Binder substitutions at the surface of a Microterricola SseB N-terminal domain-containing protein

A helical tryptophan is the landmark of this site on the SseB protein N-terminal domain-containing protein from Microterricola. The design set against it was a 63-residue minibinder. All complexes described here were computed, and the outcomes drawn from them are predictions rather than measurements.

Target sequence, possibly a single domain of the protein: MSAARPATALERAIARAQQGSISPVTLLWTLSASEIVLLGMEKPPAGALPSSPFLLEDGAKTLLALFTHEDRAQPFLEANPATAPVSGMTVLTRLPDGLGIIVNPGSRLGCEIPAASISEFVEELLSTVIEGSDHAARADAHAVGLRPRIASPCTAQLV

Starting binder: MNKLELLQAILKKFIEYGFKYIDEDKVVFYLSEPFKGLKIVISFKSKKFRKSFEEFYKIYKED

Structure prediction before any mutation:
């Protein structure tokens, strides 16, 4: 009852992945659609990654620490005082090669995602094609907010 | 905004609007008023990748 109850969709996905009921790829999809928190030494511009992010070393591998929400980050704020809300997609697409991710370090609702799994997922996303098909409605999509920033998506349809 | 950031923005809205499957590797997202007739088609590289998208969608629809 009082144990680590999931507070976000990403935390629900982590719990299910721990139970083996969803695949690692499904966890990555959920991460990509989630807003998460990074820590660092200085607050970056809105939506940008910290220049000195909180990293964890585990033997030969380096892991970017990220948090599903600010409460999970609380134990680390003294050493890493700047918080940066960032989209999971931004993290996955801008992550340096060879860097893995650890979500919610120290929490029962945490997990590690290997660098190779991230690279494979991003490669699959780059192969994804997005097409729209209503010429008159493109200009009006801004008013609804569904696709307010598809203004540059012509390049997305080429992949 | 690059293609992946665009995809992320679209994914945030999928939870609210729903979608249909039209092929083994495609989903389509139909809009209603005021954008009646507009659709967005997302084509995945493989059935495996699309299946994982289906699982992710179910997680978001819970609670």
């Amino acid at each position: 009852m009082s144990a680590a109850r999931p507070a976000t969709a990403l935390e629900r996905a982590i719990a299910r992945a721990q139970q083996g009921s969803i695949s690692p790829v499904t966890l990555l999809w959920t991460l990509s659609a989630s807003e998460i928190v990074l820590l660092g030494m200085e607050k970056p511009p809105a939506g940008a990654l910290p220049s000195s992010p909180f990293l964890l070393e585990d033997g030969a591998k380096t892991l970017l620490a990220l948090f599903t929400h600010e409460d999970r980050a609380q134990p680390f704020l003294e050493a890493n005082p700047a918080t940066a809300p960032v989209s999971g997609m931004t993290v996955l697409t801008r992550l340096p090669d060879g860097l893995g991710i650890i979500v919610n370090p120290g929490s029962r609702l945490g997990c590690e995602i290997p660098a190779a799994s991230i690279s494979e997922f991003v490669e699959e996303l780059l192969s994804t094609v997005i097409e729209g098909s209503d010429h008159a409605a493109r200009a009006d999509a801004h008013a609804v907010g569904l696709r307010p920033r598809i203004a540059s998506p012509c390049t997305a349809q080429l992949v | 905004m690059n293609k992946l950031e665009l995809l992320q923005a679209i994914l945030k809205k999928f939870i609210e609007y729903g979608f249909k499957y039209i092929d083994e590797d495609k989903v389509v997202f139909y809009l209603s008023e005021p954008f009646k007739g507009l659709k967005i088609v997302i084509s995945f590289k493989s059935k495996k990748f699309r299946k994982s998208f289906e699982e992710f969608y179910k997680i978001y629809k819970e609670d």

In the starting model, binder L11, F44, F49, F53 and F56 gathered around that tryptophan, the target's W29. The binder's first helix lay against target M89, L125 and L126, its third strand made backbone hydrogen bonds with target V129, E131 and S133, and its second helix ran past target T26 toward R12. Each variant was made from, and compared with, the best design so far, called the template.

V41I/I42L made the binder more likely to bind, by the model. Both positions lie in the third strand. Position 41 kept its backbone hydrogen bond with target E131, while L42 settled against target I130, where isoleucine had only grazed T128 and V129. Leucine branches farther from the backbone and may have reached that hydrophobic neighbor more easily, although neither substitution was tested alone. The binder shifted, its L4 losing contact with target L125, and this variant became the template.

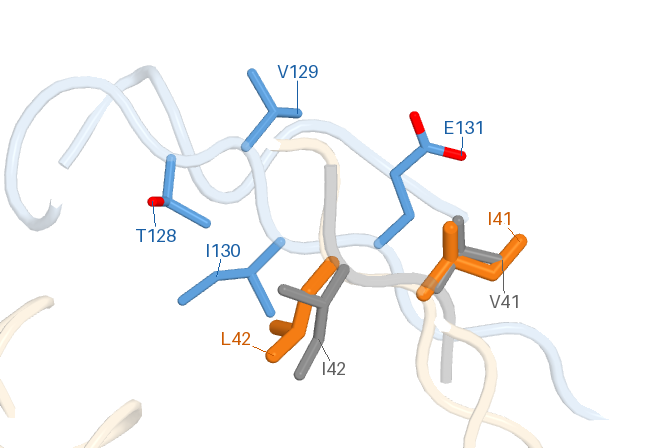
V41I/I42L beside target T128, V129, I130 and E131, with old side chains in gray, new ones in orange and target residues in blue. Throughout, dashed lines are the polar contacts of just the one model drawn; a bond that most other predictions lack is treated as absent in the text.

D23E left the predicted likelihood of binding about where it was. Neither acid at this first-strand position held a lasting contact with the target. As the pose moved, binder E55 gained a hydrogen bond to the backbone of target S23 and binder Y60 stopped packing against target A33. The template was kept.

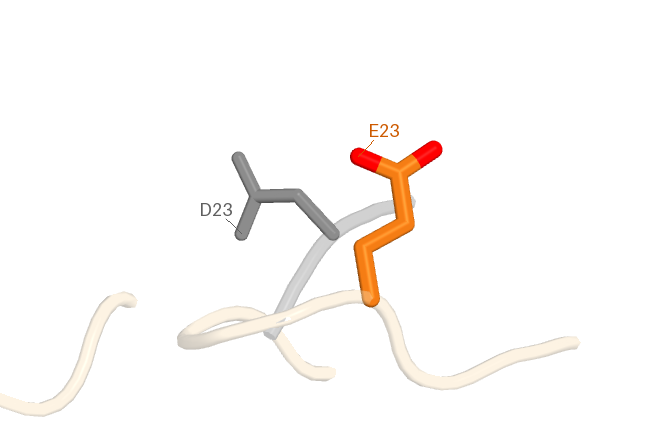
D23E, with the old binder laid onto the new pose and no target residue near enough to draw.

With A9L/L38K/F49A, the model rated binding about as likely as before. In the first helix, L9 found target P153, and loop residue 38 exchanged packing against target D134 for a hydrogen bond to the backbone of V159. In the second helix, F49 had covered target V25, W29, F121, E124 and L125, whereas alanine only brushed E124. Either the ring mattered less than its contacts suggested or the other substitutions compensated. None was carried forward.

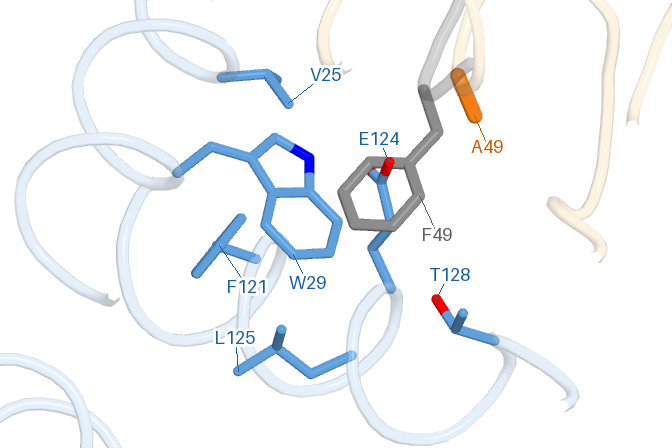
F49A among target V25, W29, F121, E124, L125 and T128.

S52K was less likely to bind, according to the model, and was dropped. The second-helix serine had sat against target V25 and T26, with a backbone hydrogen bond to T26 and a hydrogen bond to W29. The variant could not be placed reliably, but a long, charged lysine plausibly did not fit where the two helices came so close.

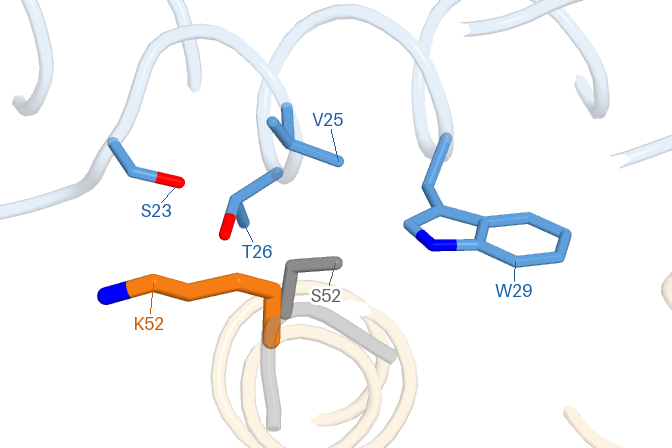
S52K laid onto the earlier pose, near target S23, V25, T26 and W29.

I41K made no appreciable difference to the prediction. Lysine preserved the backbone hydrogen bond with target E131 and added packing against it, though no salt bridge appeared. Strand pairing uses main-chain atoms, which may explain why such different side chains served equally well. The template retained I41.

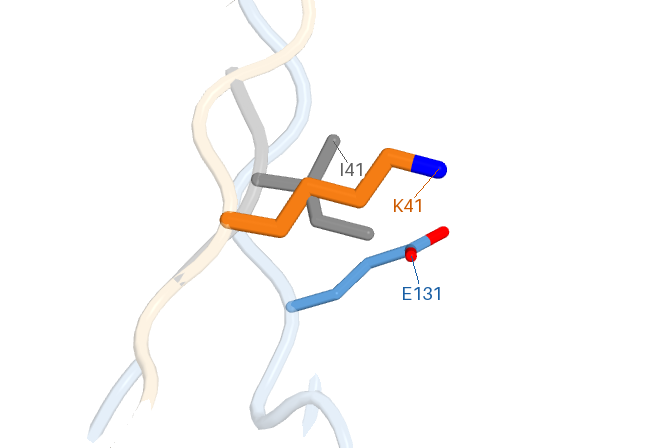
I41K next to target E131.

The L31E variant was, by the model, about as likely to bind as the template and did not replace it. This loop position had no stable contact with the target as either leucine or glutamate. Binder L4 picked up contacts with target M89 and L125, to no evident benefit.

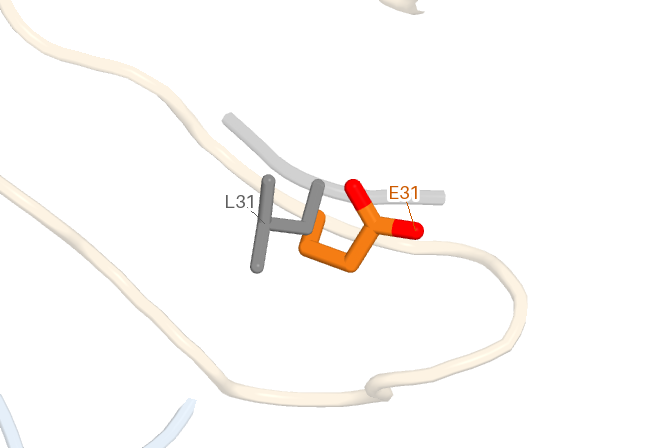
L31E, with the old binder laid onto the new pose and no target residue within drawing range.

L11Y/F49V/F56L made binding far less likely in the model and was discarded. All three original side chains had touched target W29, and F56 had also covered T30 and A33. No trustworthy pose remained to inspect. Enlarging one member of this hydrophobic cluster while shrinking the other two may have spoiled its fit around the tryptophan, but the loss cannot be assigned to any one substitution.

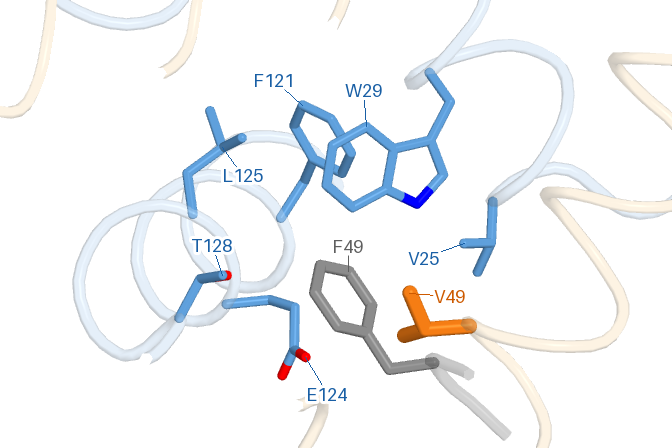
F49V with target V25, W29, F121, E124, L125 and T128.

S52I lowered the predicted likelihood of binding, so serine stayed. The model gave no dependable placement to compare with serine's close approach to target V25, T26 and W29. Since a hydrophobic replacement and a charged one had both done worse, limited room was the simplest inference, though the loss of the hydroxyl could also have contributed.

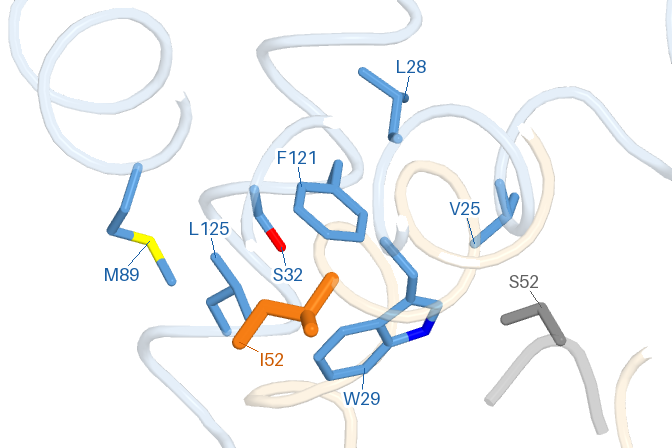
S52I laid onto the earlier pose, among target residues including V25, L28, W29 and L125.

For F49N/F56W, the model judged binding far less likely, and the template stood. Asparagine brought a polar amide to a position facing target V25, W29 and F121, and tryptophan put a larger ring where F56 had met target W29, T30 and A33. The resulting pose was too uncertain to read. Both variants that replaced F56 had fared very poorly, whereas the one containing F49A had held level. That cast suspicion on position 56, although it was never changed alone.

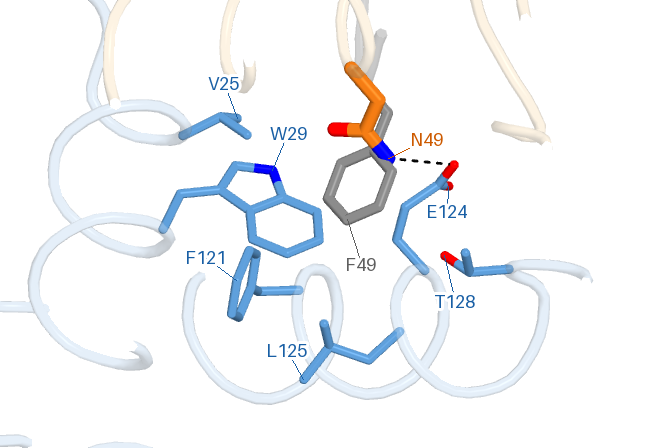
F49N with target V25, W29, F121, E124, L125 and T128.

K39Y was more likely to bind, by the model, and became the template. The third-strand lysine had lain against target S133 and shared a backbone hydrogen bond with it, while tyrosine only skimmed E131, G132 and I150. In the shifted pose, binder L4 regained target L125, binder L38 met target I150 and binder L42 met target T128, though binder Y60 lost its hydrogen bond to target S34. The tyrosine's own contacts did not explain the gain, which may have come from this resettling.

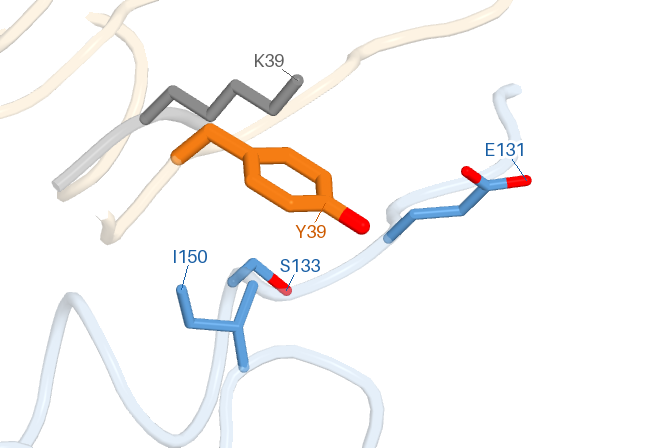
K39Y near target E131, S133 and I150.

M1K/K3F/L7V came out far less likely to bind in the model and was rejected. M1 had hardly reached target T155, but the other two residues had tied the first helix to the site. K3 had donated hydrogen bonds to the backbone of target L126 and T128 and touched I130, and L7 had rested on target L125 and I130. A phenylalanine side chain cannot donate those bonds, and valine has less reach than leucine. Either loss could have mattered, and the variant yielded no reliable pose to tell them apart.

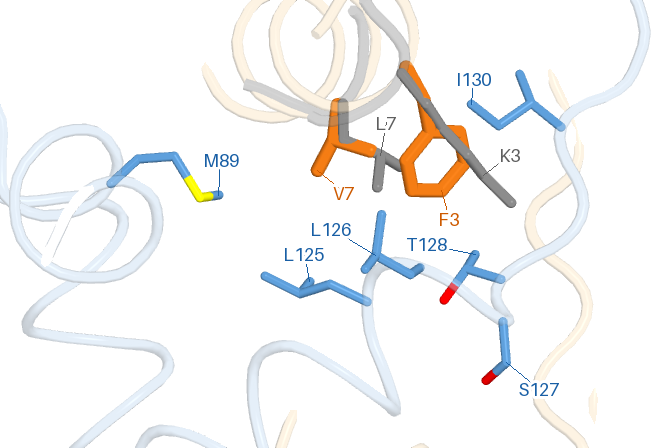
K3F and L7V laid onto the earlier pose, beside target M89, L125, L126, S127, T128 and I130.

The model found I40L/I41F/L42F less likely to bind, and it was not kept. Position 40 gave up packing against target S133 for glancing contact with E131 and G132. F41 kept the backbone bond to target E131 and reached A137, while F42 touched target T128 and I130 as leucine had. The pose moved, breaking the salt bridge from binder E5 to target R94 and restoring the bond from binder Y60 to target S34. Adjacent rings may have been too bulky for this strand, but the contacts offered no clear cause.

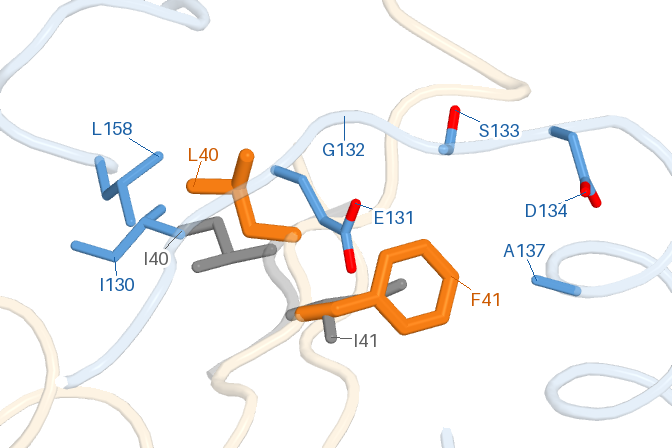
I41F and I40L, with the old binder laid onto the new pose, near target residues including E131, G132, S133 and A137.

L4F/A9E/F14Y raised the modelled likelihood of binding, and all three first-helix substitutions entered the template. F4 occupied the same patch as leucine, on target T93, L125 and L126, while positions 9 and 14 had no persistent target contact before or after. As the pose adjusted, binder L11 reached target A33 and binder L38 moved from target I150 to A136. Binder K3 came off target I130, and binder E5 lost its salt bridge with target R94. A broader ring on a largely hydrophobic patch is a reasonable explanation, but F4 was not tested apart from its companions.

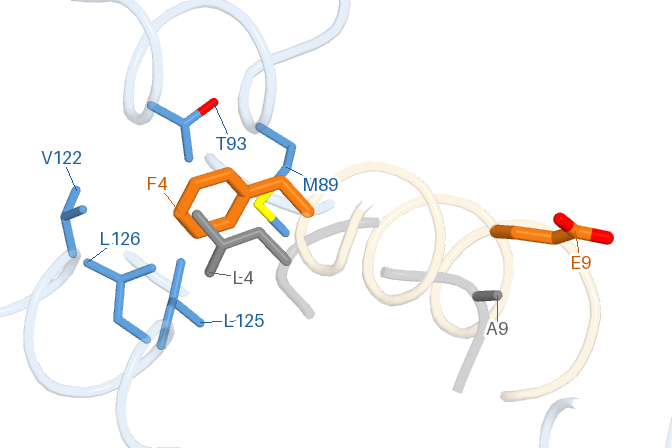
L4F and A9E, with target M89, T93, V122, L125 and L126.

Y30R left the binder less likely to bind, by the model, so tyrosine remained. Neither residue at this second-strand position made sustained contact with the target, yet the pose shifted and binder E62 lost its backbone hydrogen bond to target R12. The tyrosine may have supported the binder's own fold, something the interface contacts could not establish.

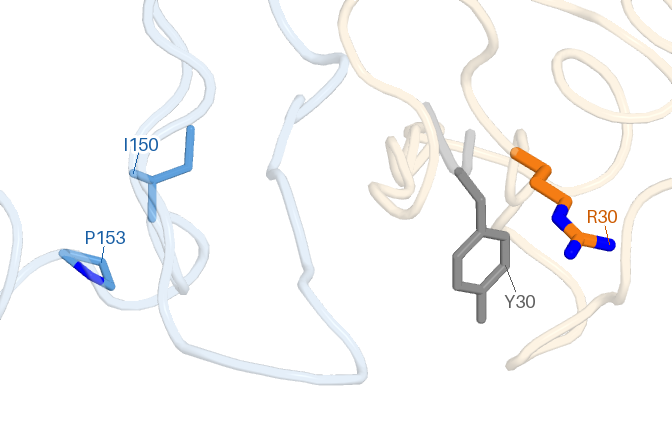
Y30R with target I150 and P153.

With Q8D, binding became more likely in the model, and the substitution was carried forward. Aspartate kept the glutamine's hydrogen bond to target S87 and its packing against M89. One turn along the first helix, binder L11 gained contact with target S32, and binder K12 bonded to the backbone of that serine and met target A33. Binder L38 lost target A136. The shorter side chain may have drawn the helix closer while holding the same partners.

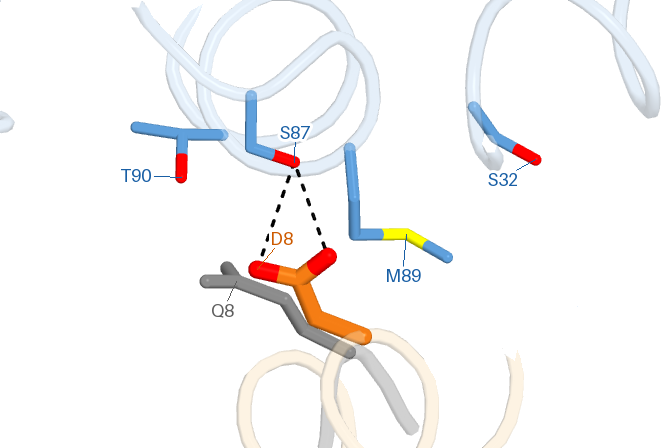
Q8D near target S32, S87, M89 and T90.

F49S was predicted to be more likely to bind and was adopted. Serine gave up the ring's packing against target V25, W29, F121, E124 and L125 and made a hydrogen bond to E124 instead. Elsewhere, binder Y39 and I41 gained packing against target G132 and E131 respectively, while binder K12 lost target S34 and binder S52 lost its hydrogen bond to target W29. This single substitution showed that the ring was dispensable in this template, perhaps because a small hydrogen-bond donor suited the nearby glutamate. It also suggested that the variants with F49V and F49N had suffered mainly from their accompanying substitutions, and that small size mattered more at position 52 than the bond to the tryptophan.

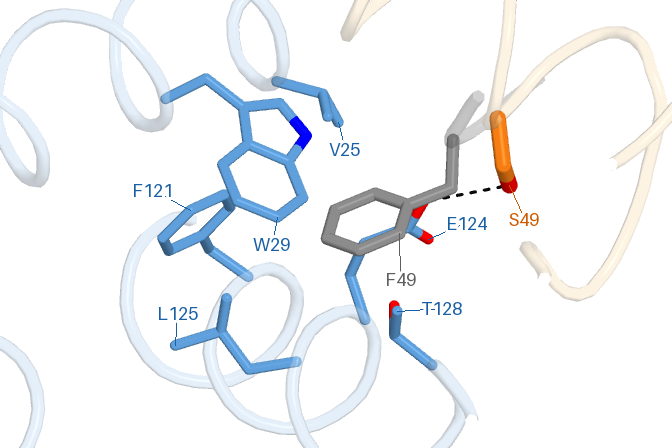
F49S among target V25, W29, F121, E124, L125 and T128.

That variant was the best overall, carrying L4F/Q8D/A9E/F14Y/K39Y/V41I/I42L/F49S. By the model it was far more likely to bind than the starting design, and its interface was predicted with confidence.

Final binder: MNKFELLDEILKKYIEYGFKYIDEDKVVFYLSEPFKGLYIILSFKSKKSRKSFEEFYKIYKED

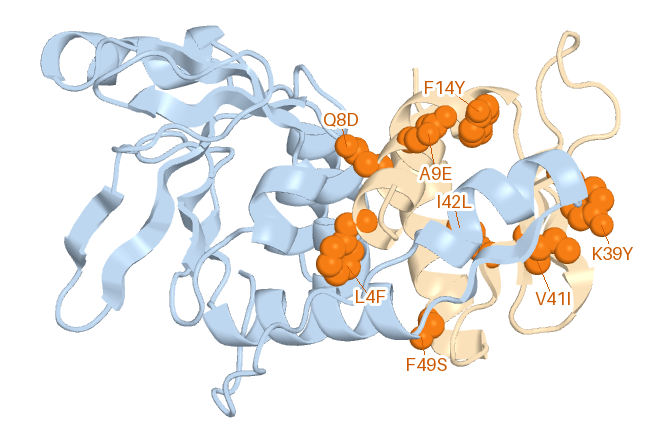
The whole final complex, with the target in pale blue, the binder in pale orange and side chains that differ from the start as orange spheres.

The predictions favor a binder that surrounds target W29 with hydrophobic side chains, here L11, F44, F53 and F56, and keeps small residues at nearby positions 49 and 52. On the first helix, they favor a donor such as K3 for the target backbone around L126, hydrophobic residues at 4 and 7 for target L125, L126 and I130, and a short acceptor at 8 for target S87. The third strand in the best model paired through the backbones of Y39, I41 and S43 with target S133, E131 and V129, with L42 against target I130. Salt bridges from binder K45 to target E124, and from binder E62 to target R12 and R16, completed the interface, though neither binder position was varied.

The predictions argue against bulky residues at binder position 52 and arginine at 30. On the weaker evidence of combined substitutions, they also discourage replacing F56, changing K3 and L7 together, or putting phenylalanines at both 41 and 42. Extensive contact alone is a poor reason to preserve a side chain, since the model preferred a serine to the well-surrounded F49.